# Nanobody design against a gamma-glutamylcyclotransferase family protein

The target is a gamma-glutamylcyclotransferase family protein from unclassified Planctomycetaceae.

Target sequence: MTDVESIFVYGSLRTGMPQHSLLAGARFLGETLTLAEFTLFDTGEWPAAITGGKTAITGEVYAVPKDRLVEIDRYERHPSFFRRTQVMLADRRSAWMWIYVAQIQPHWRSLDCGCWQMT

Starting nanobody, numbered sequentially: QVQLVESGGGLVQPGGSLRLSCAASGFTSRLLLFAWFRQAPGKEREGVSWLYLSSGTATYVDSVKDRFTISRHNANNTVYLQMNMLKPEDTAIYYCAATELIGPGDYEGVFDYWGQGTQVTVSS

Backbone model:
Amino acid sequence: MTDVESIFVYGSLRTGMPQHSLLAGARFLGETLTLAEFTLFDTGEWPAAITGGKTAITGEVYAVPKDRLVEIDRYERHPSFFRRTQVMLADRRSAWMWIYVAQIQPHWRSLDCGCWQMT
Amino acid sequence: QVQLVESGGGLVQPGGSLRLSCAASGFTSRLLLFAWFRQAPGKEREGVSWLYLSSGTATYVDSVKDRFTISRHNANNTVYLQMNMLKPEDTAIYYCAATELIGPGDYEGVFDYWGQGTQVTVSS
Repeated sequence: MTDVESIFVYGSLRTGMPQHSLLAGARFLGETLTLAEFTLFDTGEWPAAITGGKTAITGEVYAVPKDRLVEIDRYERHPSFFRRTQVMLADRRSAWMWIYVAQIQPHWRSLDCGCWQMT
Repeated sequence: QVQLVESGGGLVQPGGSLRLSCAASGFTSRLLLFAWFRQAPGKEREGVSWLYLSSGTATYVDSVKDRFTISRHNANNTVYLQMNMLKPEDTAIYYCAATELIGPGDYEGVFDYWGQGTQVTVSS
């Protein structure tokens, strides 16, 4: 009950995506957008959002206990591949988001729509 | 504790076939990615094939494309590498690797679990 955190997920942790079970029992707080300050890449199997672009990213907000953040951090390889970062969402809520901070690969394509889907 | 155990290596003539197996056990969460790597004498270890378990997507390094097939057995977390039309340059120790965590699969540092390796020798 103590120390519930809001998270924003835009990839494999979303509803219907392969790793959603990591959020089992978490309270869904709705779908929203980030501010338009990112670039979103499709790596082929998961998306990578980086700062410094003009794209608003579509995603889902959940309330999770702090110990769940540790599990998600492990999955995301925080802080070496993804870094958990507090961001402002378009609906003015704050949430934790895992932003990609490692080397971008040449074959990744940008998703100008800000939406990632598993193909 | 996670274990990967390879089998199926051996000596084969050029043009022959082998099927390698990798049995995974002991993992606490769902595996995300399997890969086969190989290391030839005097060379750096290189990726050969990758299988993403959620999508079922298989990819291959160009030198083995259309000759090797990665697949899995749904019932028991066993991954295979079917190797056809084998060439002397395929001679190497083949390693199975796996991870439960996100990351670019062409970097071997993202694989948390490794088998001990199985020798494949292609010689006339």

All structures and all effects of sequence changes described here are computational predictions, not measurements.

## CDR1 and the CDR3 contact surface

Trial 1 makes the CDR1 swap R30S in the starting design, the first reference. R30 has no stable target contact. The variant ranks worse. S30 also makes none; elsewhere, binder I102 gains target F81, while binder P104 loses target W46 and binder Y107 loses F81. The effect may be indirect.

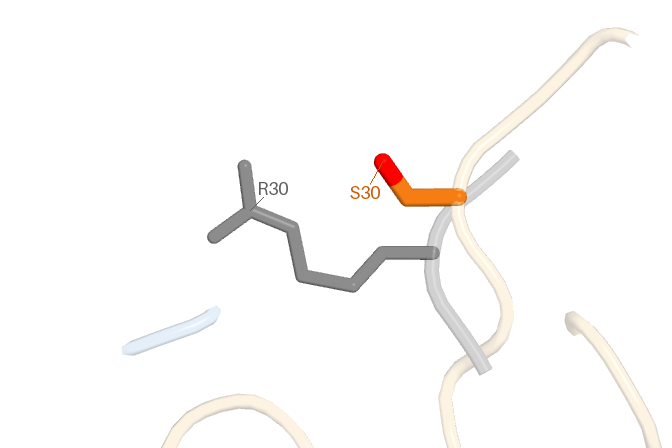
R30S, with no target residue near enough to draw; close-ups show old side chains in gray, new ones in orange and target residues in blue. Each close-up shows one of several predicted models, with close polar atoms joined by dashes; the discussion ignores those that don't recur across predictions.

Trial 2 tests L101W/I102W/G103V in CDR3. L101 rests against target R74 and R77, and G103 grazes target W46, R77 and F81. I102 nestles among target W46, Y75, E76 and F82, with backbone hydrogen bonds to Y75 and R77. Predicted affinity falls sharply, and the binder cannot be placed reliably. The added bulk may overcrowd this patch.

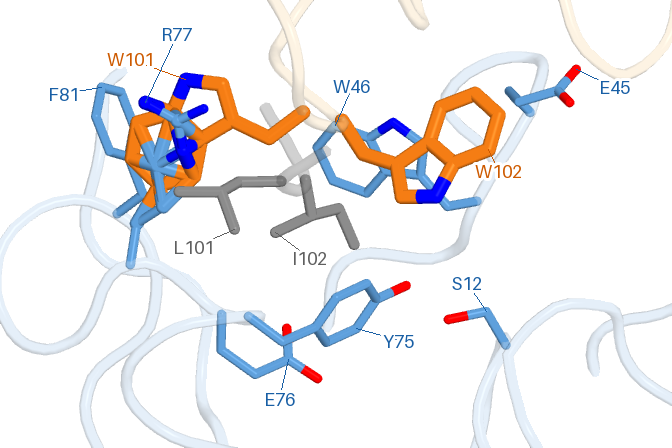
L101W and I102W near target W46, Y75, R77 and F81.

Trial 3 introduces T99I, replacing a threonine that hydrogen-bonds to target R77. It ranks far worse, with no dependable binding geometry. Isoleucine keeps threonine's branching but lacks its hydroxyl, and probably makes a poor neighbor for the charged arginine.

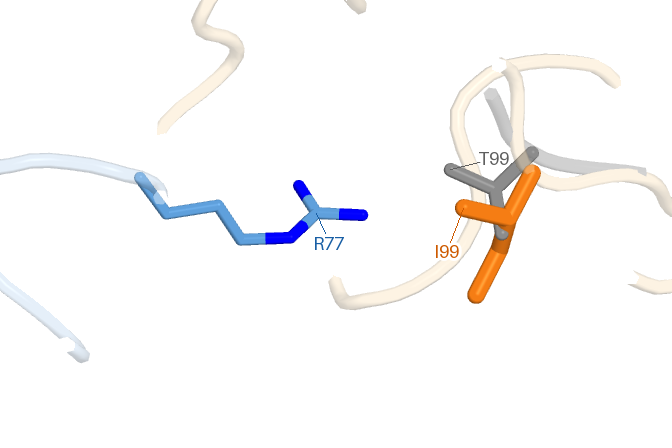
T99I laid onto the reference pose, beside target R77.

Trial 4 combines I102T/G103V/P104K. I102 occupies the aromatic patch, G103 skims it, and P104 leans on target W46 and F81. The variant is predicted to bind much more weakly, and its placement is uncertain. Lost hydrophobic contact or a reshaped glycine-proline segment could be responsible.

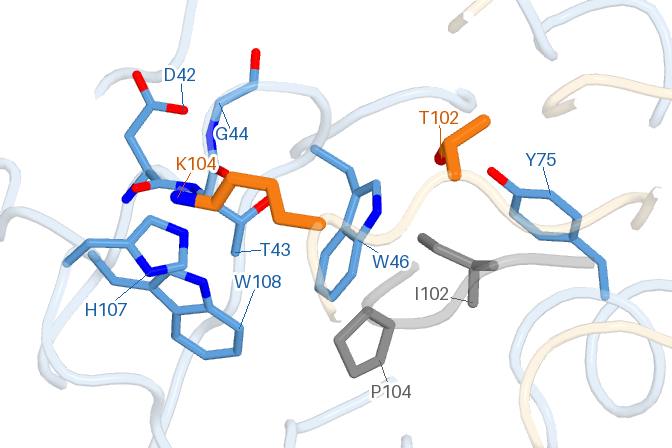
I102T and P104K on the reference pose, with target D42, W46, Y75 and W108.

## CDR2 and the flanks of CDR3

Trial 5 makes S55A/I102P/Y107P. S55 in CDR2 hydrogen-bonds to target E45, I102 bonds to the backbone of target Y75, and Y107 touches target F81. The design ranks far worse, and no trustworthy pose emerges. Alanine lacks the hydroxyl, while proline lacks a backbone NH and restricts loop shape, so either loop may suffer.

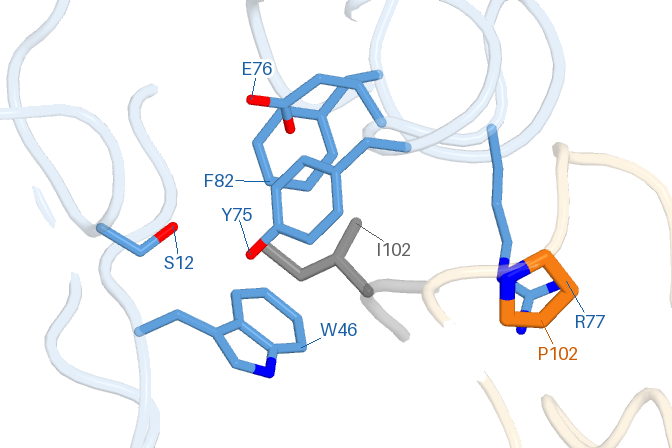
I102P overlaid on the reference pose, among target W46, Y75, R77 and F82.

In trial 6, Y52F/Y107E/D112W changes residues that respectively contact target E45, touch target F81 and form a salt bridge with target R77. Predicted affinity drops steeply, leaving the new contacts unresolved. Removing an acid near arginine while adding one near phenylalanine plausibly mismatches both sites.

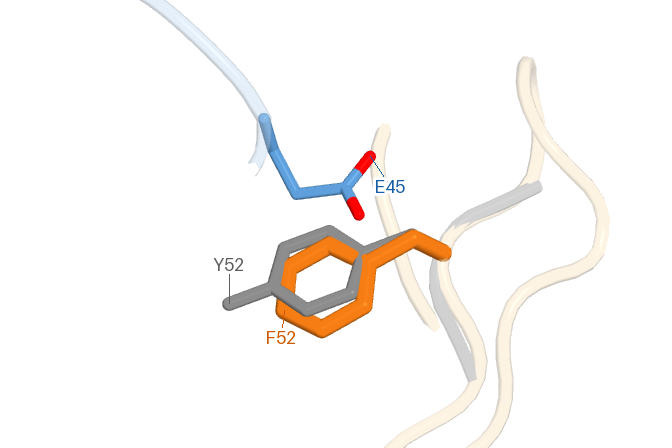
Y52F on the reference pose, next to target E45.

Trial 7 tries E108V at a CDR3 position without a persistent target contact. It ranks far worse and has no reliable pose. The contacts do not explain this; loop conformation or overall charge may matter.

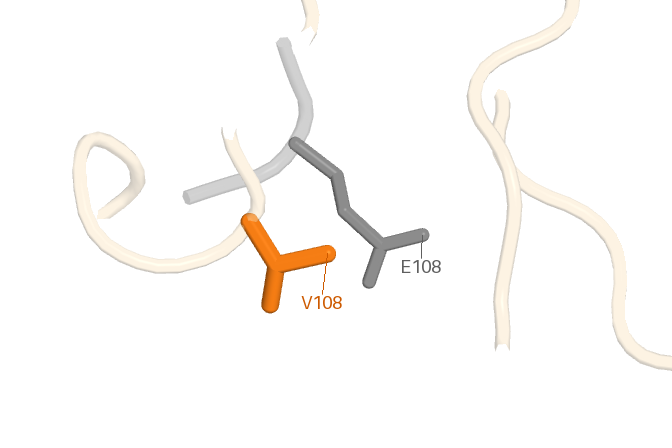
E108V, with no target residue close enough to show.

Trial 8 tests P104A alone, removing the ring that meets target W46 and F81. The variant is predicted to bind more weakly, and its docking is uncertain. Proline may contribute both contact surface and loop stiffness.

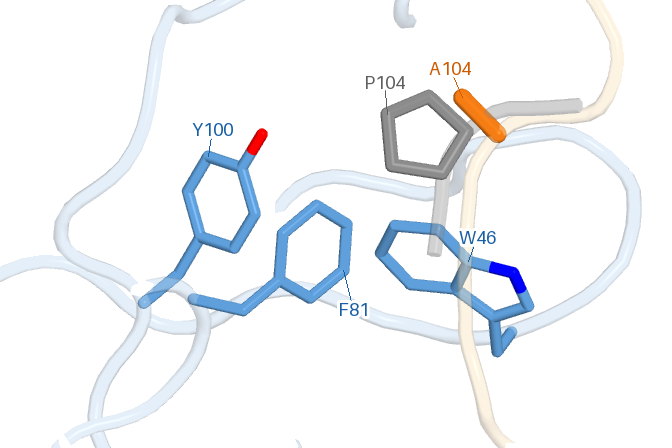
P104A with target W46, F81 and Y100.

Trial 9 applies Y52F/L101R/G103T. Y52 lies against target E45, L101 against target R74 and R77, and G103 brushes the aromatic patch. The ranking is far worse, with no convincing placement. Repulsion between arginines, crowding at the former glycine and loss of the tyrosine hydroxyl are all possible causes.

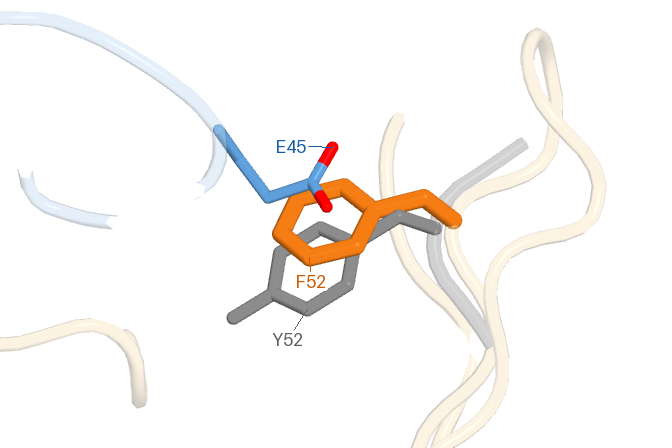
Y52F superimposed on the reference pose, with target E45.

Trial 10 makes S54T/T57Q/I102F. S54 touches target P18, T57 hydrogen-bonds to target E45, and I102 sits among the target's aromatic rings. Predicted binding is much weaker, and the interface is undefined. Every swap enlarges a side chain, suggesting a poor fit without showing where.

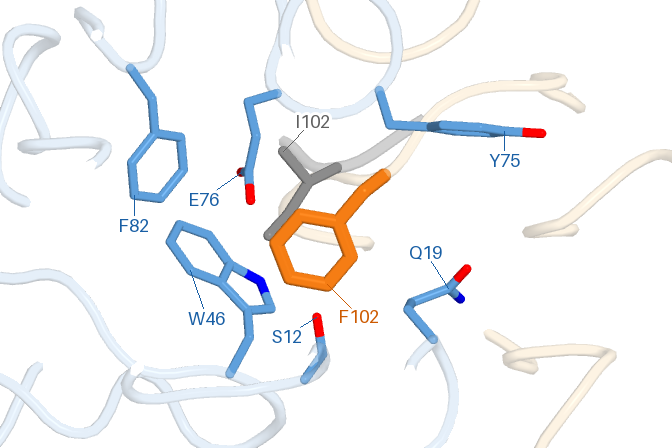
I102F amid target Q19, W46, Y75 and F82.

## The surroundings of target W46 and Y75

Trial 11 tests L32F/L33A/T57N. In CDR1, L32 only grazes target Q19 and L33 has no stable contact; in CDR2, T57 hydrogen-bonds to target E45. The variant ranks better and becomes the reference.

F32 now lies against target W46 and Y75, A33 stays out of contact, and N57 both bonds to and presses against E45. Binder Y52 gains target W46 and binder I102 gains target F81, while binder Y107 leaves F81 and binder D112 loses its salt bridge. Fuller coverage of the aromatic patch is a likely reason for the gain, though no swap is isolated.

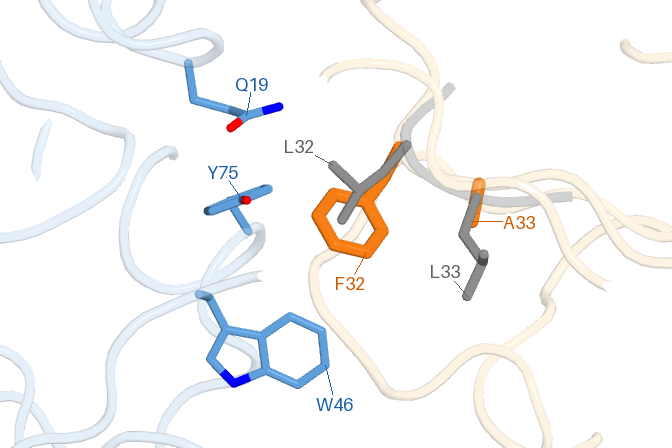
L32F and L33A with target Q19, W46 and Y75.

Trial 12 introduces R30H/S55K/I102T. In this reference, R30 touches target P18, S55 bonds to target E45, and I102 contacts target W46, Y75, E76, F81 and F82. Predicted affinity falls a long way, and no pose is dependable. Smaller, polar threonine may fill the patch poorly, and lysine may be too long to replace serine's bond despite its complementary charge.

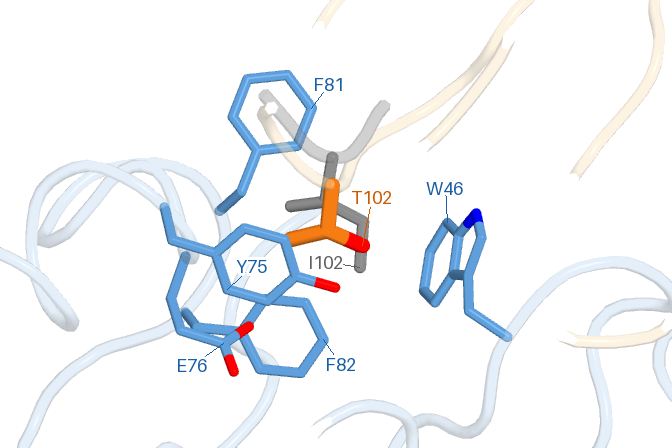
I102T among target W46, Y75, E76, F81 and F82.

Trial 13 makes F111Y, adding a hydroxyl to a CDR3 residue with no lasting target contact. It is predicted to bind more tightly and is carried forward. Y111 makes no steady contact either, so the interface does not explain the gain; support for the loop's shape is one possibility.

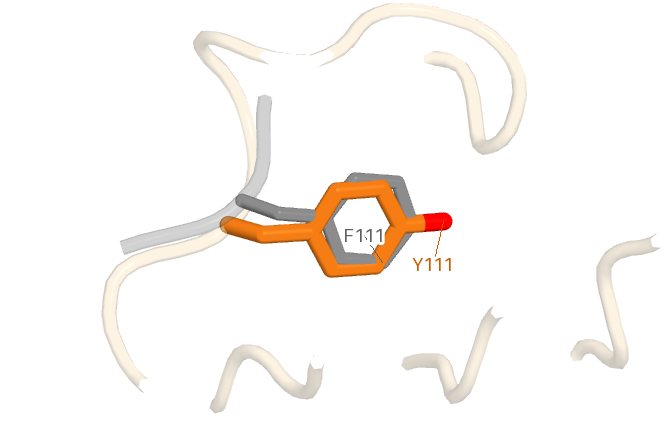
F111Y, with no target residue within drawing range.

Trial 14 combines F32Y/S54G/G103P. F32 rests on target W46 and Y75, S54 meets target P18, and G103 skims target W46, R77 and F81. The design ranks far worse and cannot be positioned with confidence. A buried hydroxyl, lost serine contact or a backbone constrained by proline could each contribute.

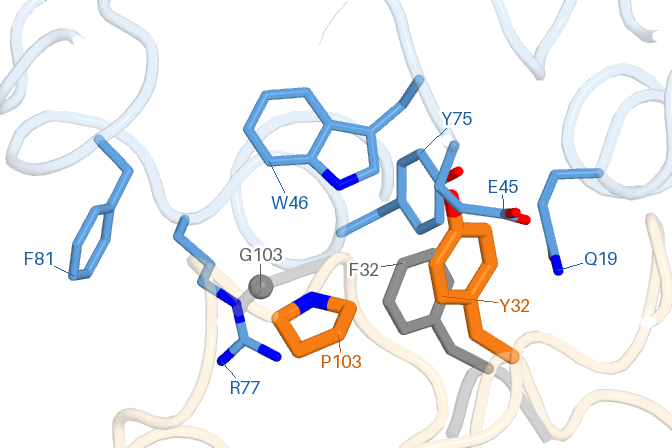
F32Y and G103P near target Q19, W46, Y75 and F81.

## CDR3 beside target R77

Trial 15 tests R30S/D106P/V110D. R30 now only brushes target P18 and Q19, D106 has no stable contact, and V110 makes a backbone hydrogen bond to target R77. Predicted affinity rises, and this becomes the reference.

Each new residue keeps its predecessor's contact pattern. Binder F32 gains target Q19, while binder T99 loses its R77 bond and binder P104 leaves target F81. An acid near R77 may be electrostatically favorable. R30S ranks worse alone in trial 1, so its effect may depend on context or be outweighed here.

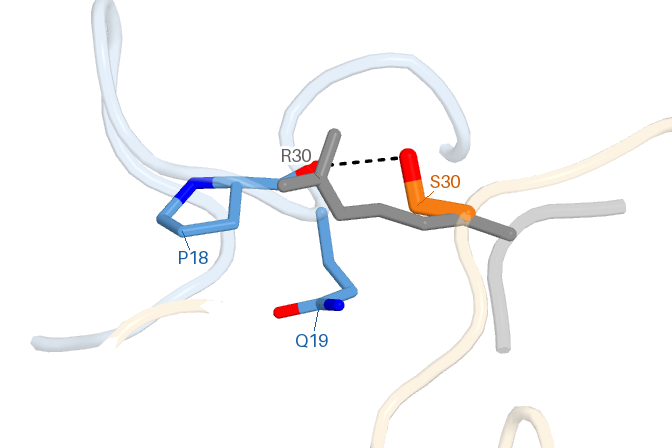
R30S beside target P18 and Q19.

Trial 16 makes D110V, restoring valine where the backbone bonds to target R77. The variant ranks far worse. That bond survives, and the T99 and P104 contacts return, but binder F32 loses target Q19 and Y75, and binder L101 loses a backbone bond to R77. This isolates the aspartate side chain as important in this background, perhaps through its charge, although no salt bridge appears.

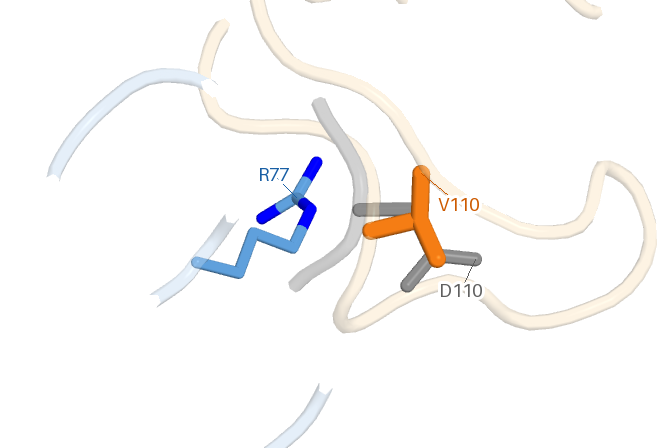
D110V next to target R77.

Trial 17 applies I102Y/G103I/D110S. I102 occupies the aromatic patch, G103 grazes its edge, and D110 has its backbone bond to target R77. The variant is predicted to bind far more weakly, with no reliable geometry. Extra bulk in the loop and loss of the acid are both plausible causes.

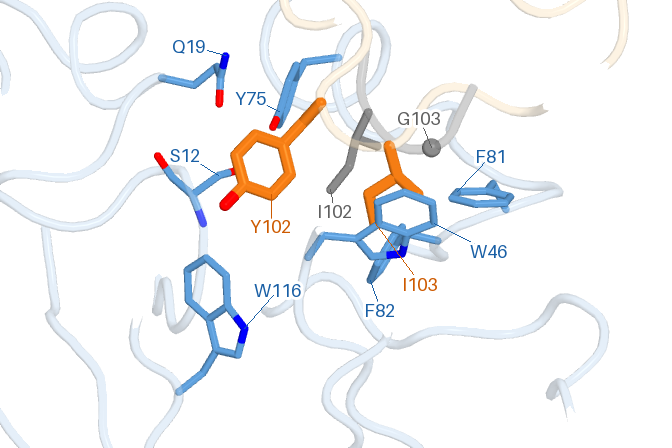
I102Y and G103I on the reference pose, with target W46, Y75, F81 and F82.

## The whole interface

The best design comes from trial 15. It carries R30S/L32F/L33A/T57N/D106P/V110D/F111Y, ranks far better than the start and has a confidently predicted interface.

Final sequence: QVQLVESGGGLVQPGGSLRLSCAASGFTSSLFAFAWFRQAPGKEREGVSWLYLSSGNATYVDSVKDRFTISRHNANNTVYLQMNMLKPEDTAIYYCAATELIGPGPYEGDYDYWGQGTQVTVSS

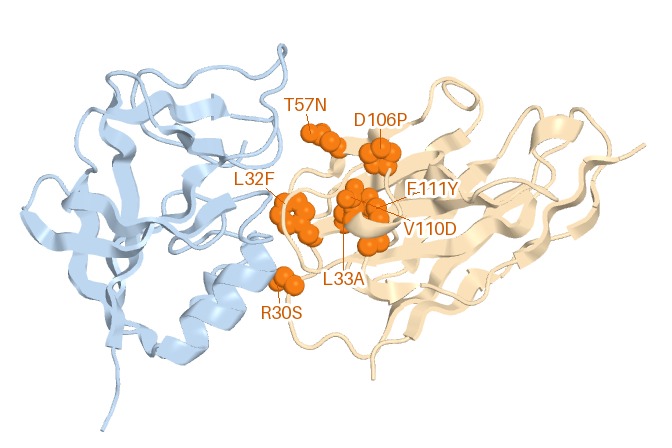
The final complex, with the target pale blue, the binder pale orange and side chains that differ from the start as orange spheres.

The predictions favor hydrophobic coverage of target W46, Y75, F81 and F82. Binder I102 supplies a branched aliphatic side chain and backbone bonds, with F32 and Y52 adding aromatic rings and L101 lying along target R74, Y75 and R77. Around this core, they favor compact polar residues: binder S55 and N57 bonding to target E45, S54 against target P18 and M118, and acidic D110 by target R77. Tyrosine is preferred to phenylalanine at binder position 111, despite having no steady contact.

The predictions disfavor the binder swaps T99I, P104A, E108V and D110V, each tested alone. Every variant that changes I102 or G103 also ranks far worse, always alongside other swaps, so keeping isoleucine and glycine there is prudent although their separate contributions remain untested.